Scientist: A lone histidine sits among phenylalanines and charged side chains in a largely helical patch of LexA repressor from Pseudomonadota. That patch is our nanobody's site, and both chains are numbered sequentially.

Target: MTPRQEQVLAFVRRFKAENQMPPTRMEIAAHFGFRSPNAAEEHLRALAKKGHVFLKPNCARGIYVTGD

Starting nanobody: DVQLVESGGGSVQAGGSLRLSCAASGKTPSIFNMGWFRQAPGKEREGVAAGRVRLGSTYYADSVKGRFTVSLDNAENTVYLQMNSLKPEDTALYYCAAKDFFNLFLLLPDKYDYWGQGTQVTVSS

Modelled complex:
């Protein structure tokens, strides 16, 4: 994993712990200062390709950390 | 650490208006949520109005919707509460609160880490 991918994964975990549900792409983008939710989506797809998350289709909060 | 300083409390007659402000200092760039809570004598502290600093969304208790407006100034890390059409039941000690992470439960006091000392609002008939 790249350092940015590690930060995104850690944010997803902490957000879930604090709020009892995963973040949206917009919330990820707001946290990291990305210009749009699309940048958050790109990072999530990279994590999913590496097997770190499962992304449920058509679900705004459908981010599930593997091994959680 | 984050320090919160409230101002703007006071006494008004029913139907009047007040504007509260709360400035955050210290490690303020990490603040994600700010809000207003109140506690009347003999009652539990309750959420009044709150917002997400970076997302701009706002939430209100049913008892104040349409009368109170919360606004956020991201550049100054300041939250305001405009209170219009005040009623005697709005009399309480008003607290500013902040969270340095996302909080989806904006009106729950136990979800906030930083608190001001409170400013008294008194509404007479």
């Amino acid at each position: 994993m790249t350092p940015r991918q590690e930060q995104v994964l850690a944010f997803v975990r902490r957000f879930k712990a604090e709020n009892q549900m995963p973040p949206t792409r917009m919330e990820i983008a707001a946290h990291f200062g990305f210009r749009s939710p699309n940048a958050a989506e790109e990072h999530l797809r990279a994590l999913a390709k590496k097997g770190h998350v499962f992304l449920k289709p058509n679900c705004a909060r459908g981010i599930y950390v593997t091994g959680d | 650490d984050v320090q919160l300083v409230e101002s703007g409390g006071g006494s008004v007659q029913a139907g009047g208006s007040l504007r509260l402000s709360c400035a955050a200092s210290g490690k303020t760039p990490s603040i994600f949520n700010m809000g207003w809570f109140r506690q009347a004598p003999g009652k539990e502290r309750e959420g009044v109005a709150a917002g997400r600093v970076r997302l701009g969304s706002t939430y209100y208790a049913d008892s104040v919707k349409g009368r109170f407006t919360v606004s956020l100034d991201n550049a100054e890390n300041t939250v305001y509460l405009q209170m219009n059409s005040l009623k005697p039941e709005d009399t309480a000690l008003y607290y500013c609160a902040a969270k340095d992470f996302f909080n989806l439960f904006l009106l729950l006091p136990d979800k906030y880490d930083y608190w001001g000392q409170g400013t008294q609002v008194t509404v007479s008939s």

Colleague: Structures and binding verdicts here are all computed, not measured. Initially, the nanobody's CDR3 lays Phe101, Phe102, Leu104 and Phe105 across the helix running through target Phe11 to Asn19, while CDR1 and CDR2 meet the helix bearing that histidine, His31.

Scientist: What is the expected outcome of F32K with F102Y?

Colleague: Probably improved binding, so this becomes the incumbent, the design to beat. In CDR1, Lys32 only grazes target His31, where phenylalanine rested. Tyr102 keeps the backbone hydrogen bond to Asn19 and the His31 contact, trading Phe11, Phe15 and Glu27 for Ala30. Binder Leu104 gains target Arg61. These contacts don't clearly explain the improvement.

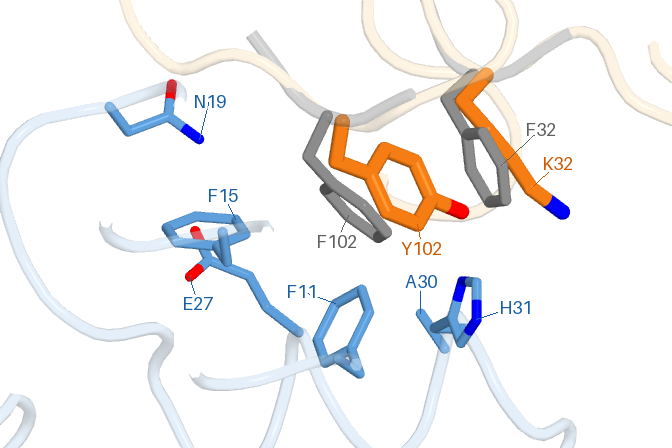
F102Y and F32K near target Phe15, Ala30 and His31, with old side chains gray, new ones orange and target residues blue. Dashes in these pictures mark polar contacts in a single prediction; the description keeps to bonds found in a majority of the models.

Scientist: Is the design with L55I, Y102A and L104A predicted to bind more or less avidly?

Colleague: Far less avidly, by prediction, with no reliable placement. Leu55 in CDR2 had touched target Met26 and Ala30, Tyr102 covered His31, and Leu104 met Phe15 and Met21. Two alanines presumably remove too much buried surface.

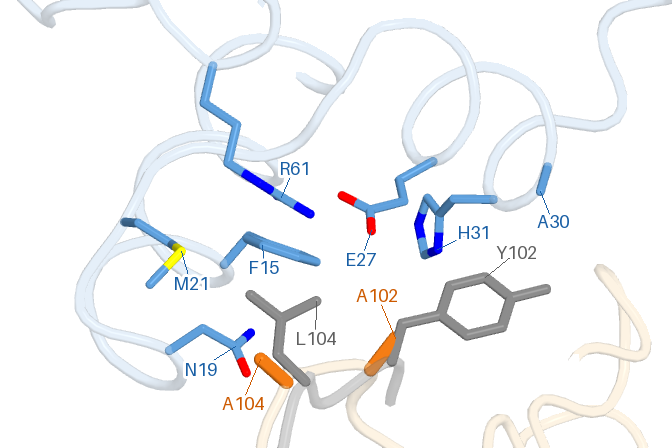
L104A and Y102A laid onto the earlier pose, near target Phe15, Met21 and His31.

Scientist: Is weaker binding expected from R52L, N103S and P109A?

Colleague: No, better binding is predicted, and all three carry forward. Leu52 gives up arginine's salt bridge to target Glu27, which binder Leu55 now touches. Ser103 stays peripheral, and Ala109 makes no lasting contact. Binder Tyr102 regains target Phe15, and Lys99 no longer crowds the like-charged target Arg14, which may help.

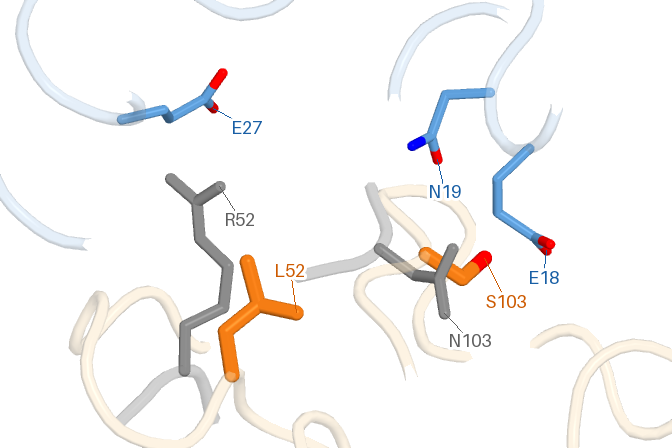
N103S and R52L near target Glu18, Asn19 and Glu27.

Scientist: What should we expect from L55Y, F101L and L104P?

Colleague: Probably much diminished binding, and no dependable pose. Phe101 had nestled among target Phe11, Arg14, Phe15 and Glu18. Leucine lacks its ring, tyrosine adds bulk beside target Ala30, and proline, lacking an amide hydrogen, could disrupt Leu104's backbone bond to Asn19.

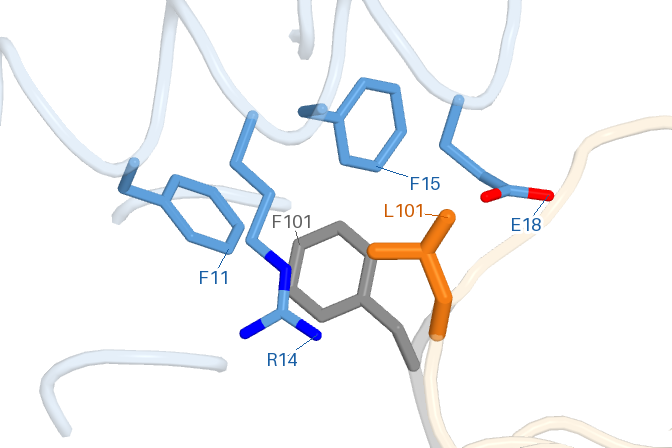
F101L laid onto the earlier pose, near target Phe11, Arg14, Phe15 and Glu18.

Scientist: How avidly is the design with R54Q, F101H and F105I predicted to bind?

Colleague: Far less than the incumbent, the model says, and its position is uncertain. Arg54 only skimmed the target, but Phe105 leaned on Asn19. Histidine keeps a ring at 101, though a smaller, more polar one that may suit the neighboring target phenylalanines poorly.

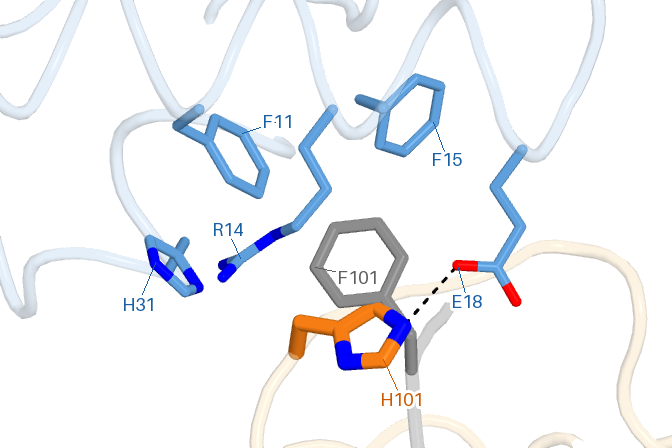
F101H near target Phe11, Arg14, Phe15 and Glu18.

Scientist: Is the design with K99R, F101H and L104G expected to bind less well?

Colleague: Yes, much weaker binding is predicted, without a settled pose. Arginine could in principle preserve Lys99's salt bridge to target Glu18. Glycine, however, strips away the side chain against Phe15 and Met21, and histidine again replaces Phe101.

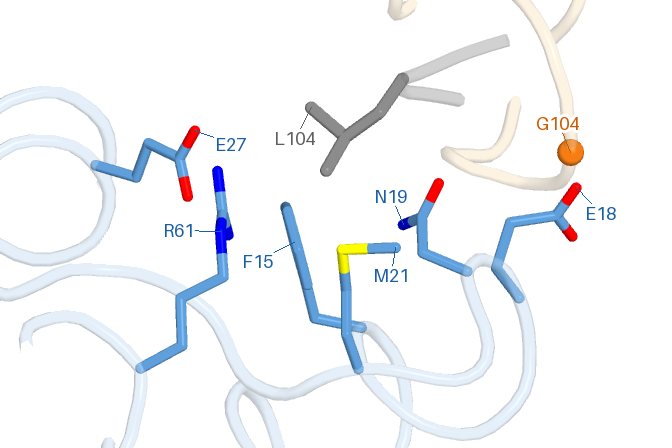
L104G laid onto the earlier pose, near target Phe15, Asn19 and Met21.

Scientist: What is the forecast for L106A alone?

Colleague: Probably improved binding, making a new incumbent. Neither side chain at this CDR3 position holds onto the target, and binder Lys111 loses its salt bridge and hydrogen bond to target Glu18. The swap earns the credit, but the contacts don't say why.

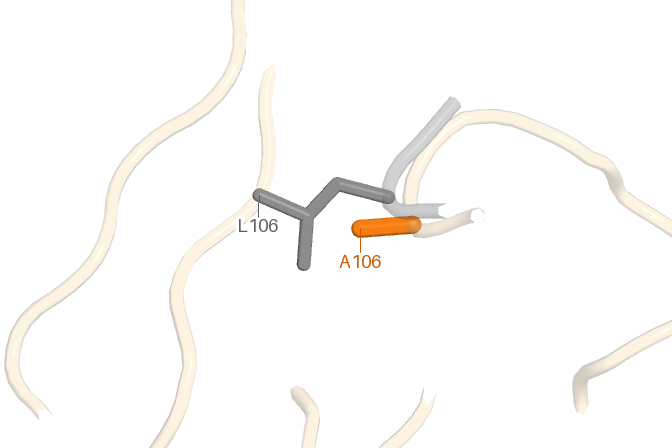
L106A, with no target residue close enough to draw.

Scientist: Is the design with D100E, F101H and S103D expected to be more or less avid?

Colleague: Far less, as modelled, with no trustworthy placement. Asp100 only brushed target Arg14, and Ser103 brushed Glu18 and Asn19. Aspartate at 103 might repel Glu18, but the loss of Phe101 could suffice.

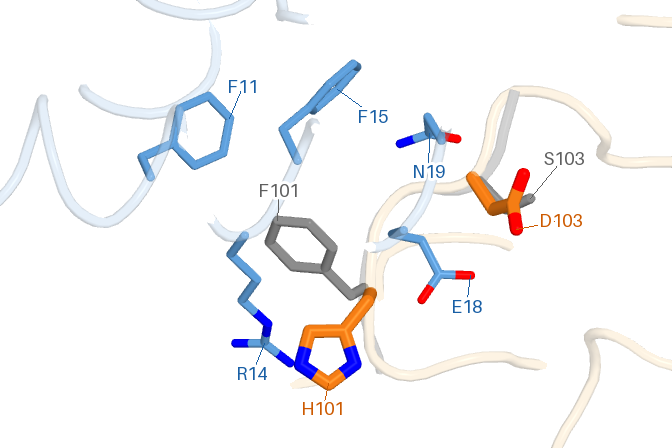
F101H and S103D laid onto the earlier pose, near target Arg14, Phe15 and Glu18.

Scientist: Is weaker binding predicted with D100Q, Y102V and F105S?

Colleague: Yes, it is expected to be weaker, though less drastically. Gln100 grazes target His31 instead of Arg14. Val102 loses Phe15 and the backbone bond to Asn19, while Ser105 hydrogen-bonds to Glu18 and Asn19. The new polar contacts apparently don't repay the loss of two rings.

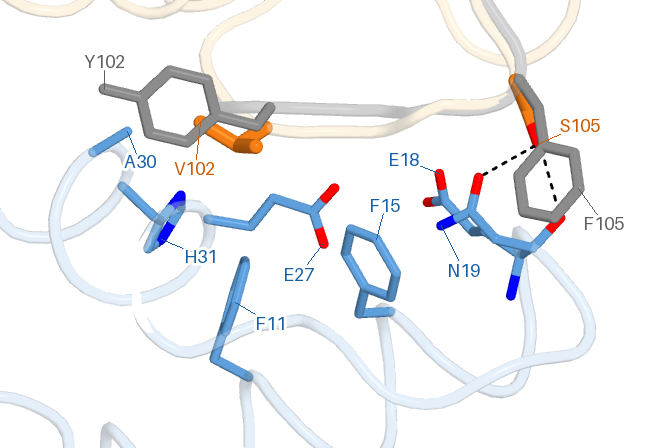
Y102V and F105S near target Phe15, Glu18, Asn19 and His31, with the old binder laid onto the new pose.

Scientist: What is expected of N33T, Y102F and F105Y?

Colleague: Probably improved binding, and this becomes the incumbent. Position 33 stays off the target. Phe102 loses the hydrogen bond to target His31 but fits against Phe11, Phe15, Ala30 and His31. Tyr105 still leans on Asn19 and adds a hydrogen bond to its backbone. The hydroxyl may be more useful there, though neither swap is isolated.

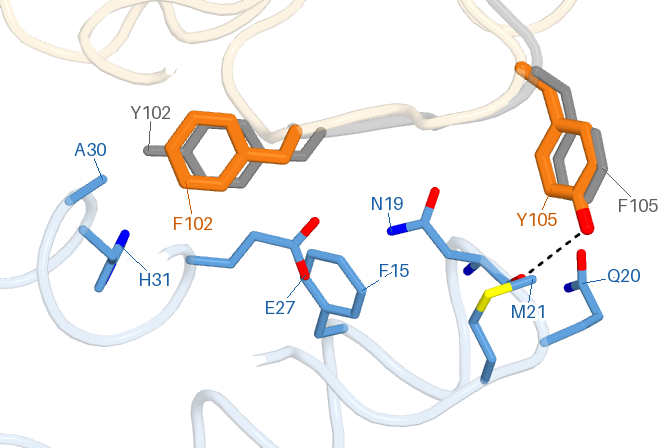
Y102F and F105Y near target Phe15, Asn19, Ala30 and His31.

Scientist: Do R54M and F101E raise or lower the predicted avidity?

Colleague: They lower it sharply in the prediction, leaving the pose unresolved. Arg54 had hydrogen-bonded to the backbone of target Ala30. Glutamate at 101 would put a charge beside target phenylalanines and Glu18, which nearby Arg14 may not offset.

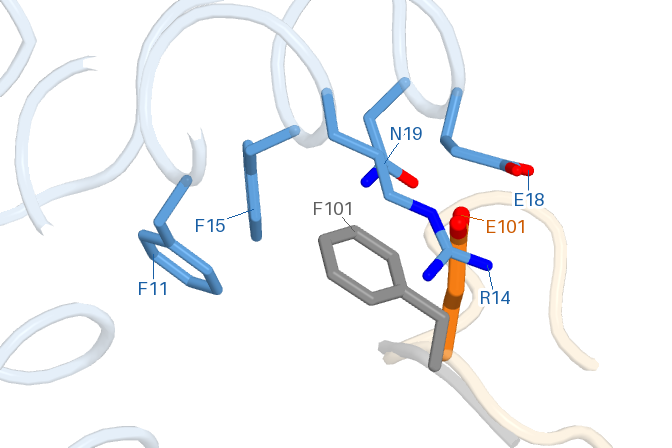
F101E laid onto the earlier pose, near target Phe11, Arg14, Phe15 and Glu18.

Scientist: Is the design with L55Y, F101N and Y105F predicted to bind less well?

Colleague: Yes, far weaker binding is expected, with no convincing pose. Tyrosine may crowd Leu55's spot against target Met26, Glu27 and Ala30. Position 105 loses its hydroxyl, and small, polar asparagine seems a poor substitute for Phe101.

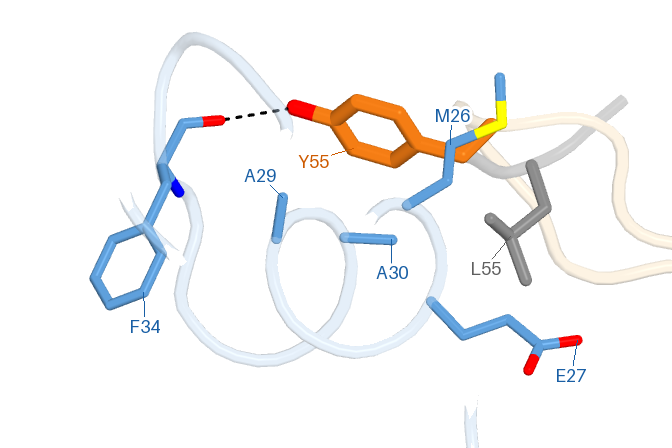
L55Y near target Met26, Glu27 and Ala30.

Scientist: What is the outlook for D100Q, F101I and F102M?

Colleague: Probably greatly diminished binding. Gln100 forfeits the salt bridge that Asp100 now makes with target Arg14. Ile101 loses Phe11 and Phe15, and Met102 also loses Phe11, so the target's rings look poorly covered.

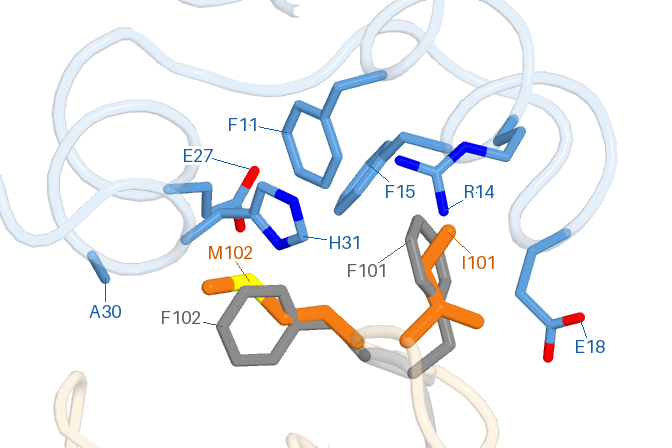
F102M and F101I near target Phe11, Arg14, Phe15 and His31.

Scientist: Is the modelled binding more or less avid with K32Q, F101Q and S103Y?

Colleague: Predicted to be much less avid. Gln32 gains a hydrogen bond to target His31, and Tyr103 remains marginal. Gln101 keeps Phe11 and Arg14 but loses Phe15 and Glu18, while binder Lys99 again approaches Arg14's positive charge.

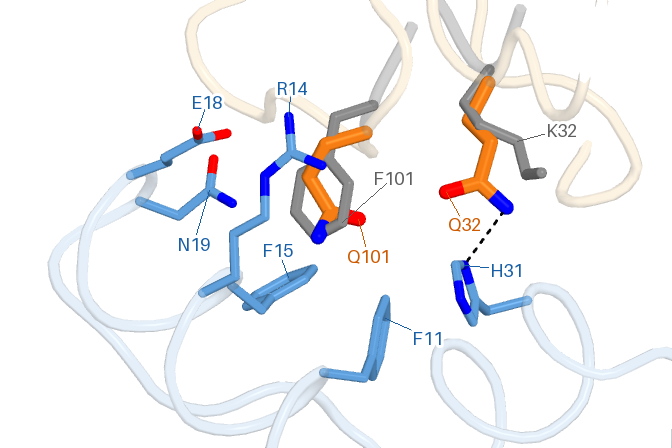
F101Q and K32Q near target Phe11, Arg14, Phe15 and His31.

Scientist: Is weaker binding expected from L55K and F101L?

Colleague: Yes, it is predicted to be far weaker. Lys55 forms a salt bridge with target Glu27 but abandons Met26 and Ala30. Leu101 misses Phe15, and binder Phe102 slips off Phe11. The charge pair seems insufficient to replace those nonpolar contacts.

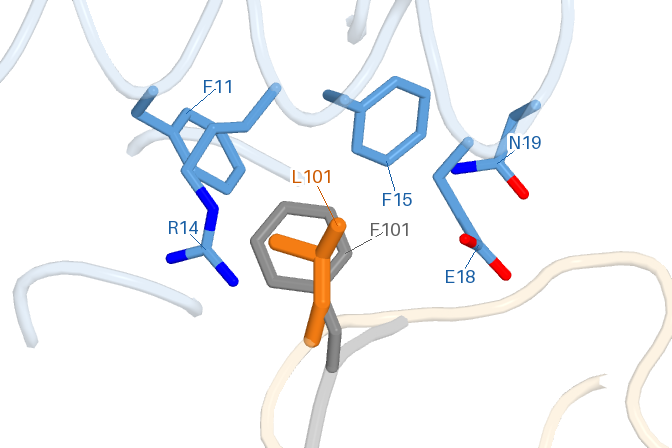
F101L near target Phe11, Arg14, Phe15 and Glu18.

Scientist: What is the expected effect of F101Q, F102L and S103N?

Colleague: Probably much poorer binding. Gln101 again loses target Phe15 and Glu18. Leu102 retains Phe15 and the Asn19 backbone bond and adds Glu27, but leaves Phe11, Ala30 and His31. Asn103, like serine, hardly reaches the target.

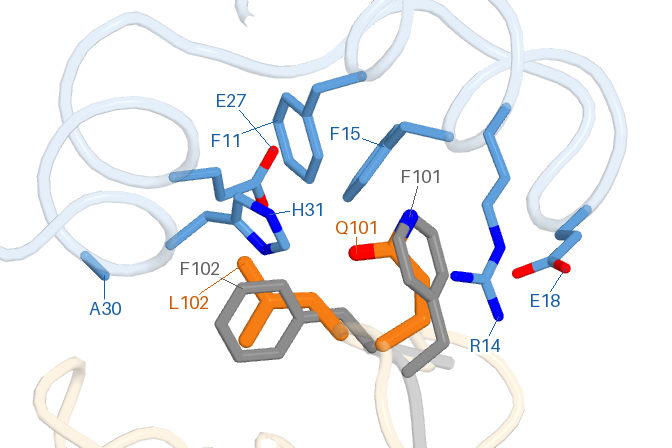
F102L and F101Q near target Phe11, Phe15, Glu27 and His31.

Scientist: How does the predicted avidity change with R54T, F101L and K111V?

Colleague: It is modelled to fall steeply. Thr54 preserves the bond to target Ala30's backbone, and Val111 drops only a faint Glu18 contact. That points toward Leu101, which again misses Phe15 as binder Phe102 loses Phe11.

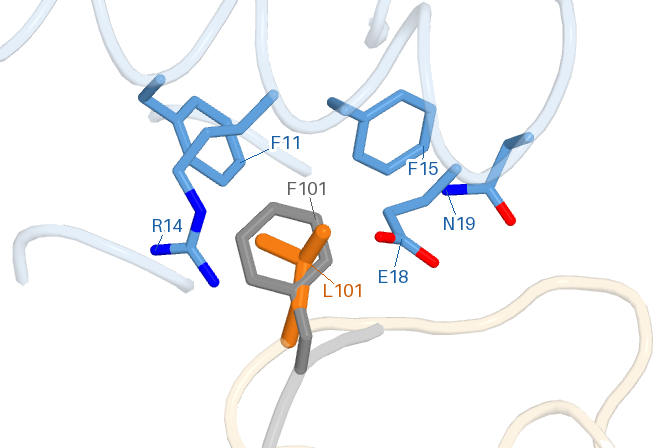
F101L near target Phe11, Arg14, Phe15 and Glu18.

Scientist: Is the design with R54V, F101I and Y105I expected to bind less well?

Colleague: Yes, much weaker binding is predicted. Val54 touches target Ala30 without the hydrogen bond, and Ile105 nearly lets go of Asn19. Ile101 reaches all of phenylalanine's partners, yet binder Phe102 loses Phe11 and Leu104 loses Met21. Touching the same residues may not reproduce a flat ring's fit.

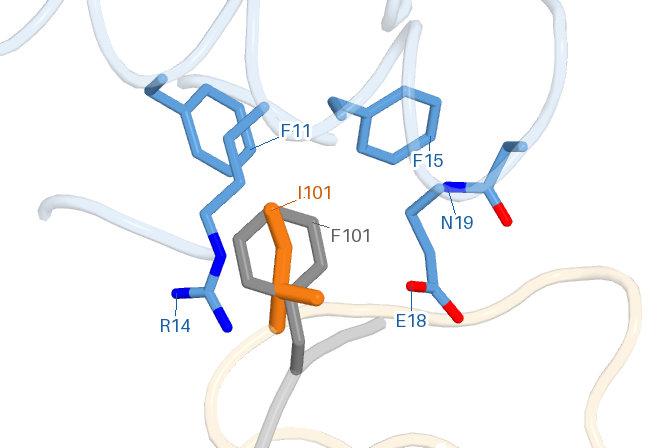
F101I near target Phe11, Arg14, Phe15 and Glu18.

Scientist: Which design is best overall?

Colleague: The one carrying F32K, N33T, R52L, N103S, F105Y, L106A and P109A, with Phe102 restored. Its predicted binding is far better than the start's, and its interface is confidently modelled.

Final nanobody: DVQLVESGGGSVQAGGSLRLSCAASGKTPSIKTMGWFRQAPGKEREGVAAGLVRLGSTYYADSVKGRFTVSLDNAENTVYLQMNSLKPEDTALYYCAAKDFFSLYALLADKYDYWGQGTQVTVSS

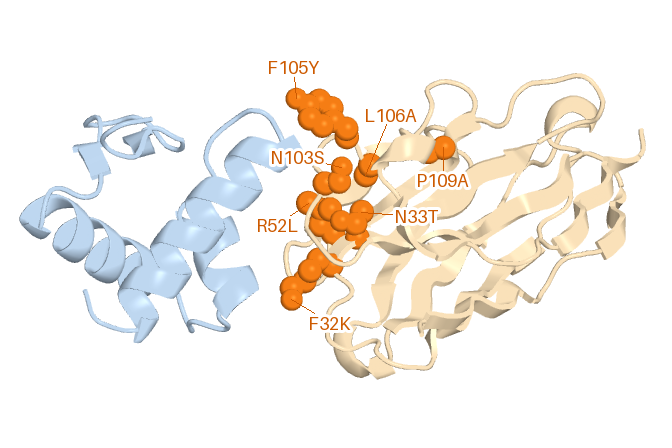
The final complex, with the target pale blue, the binder pale orange and side chains that differ from the start as orange spheres.

Scientist: So what does this target want?

Colleague: The predictions favor phenylalanine at binder position 101, among target Phe11, Arg14, Phe15 and Glu18. Every design replacing it fared far worse, though always alongside other swaps. They favor an aromatic at 102 reaching from Phe15 to His31, leucine at 104 against Phe15 and Met21, and backbone bonds from both to Asn19, with Tyr105 beside them. Binder Leu55 covers target Met26 and Ala30, while Lys99 and Asp100 pair with target Glu18 and Arg14. Off the interface, alanine is preferred to leucine at 106. Avoid shrinking the hydrophobic CDR3 core or trading it for polar contacts, since extra hydrogen bonds and salt bridges never made up for that in these predictions.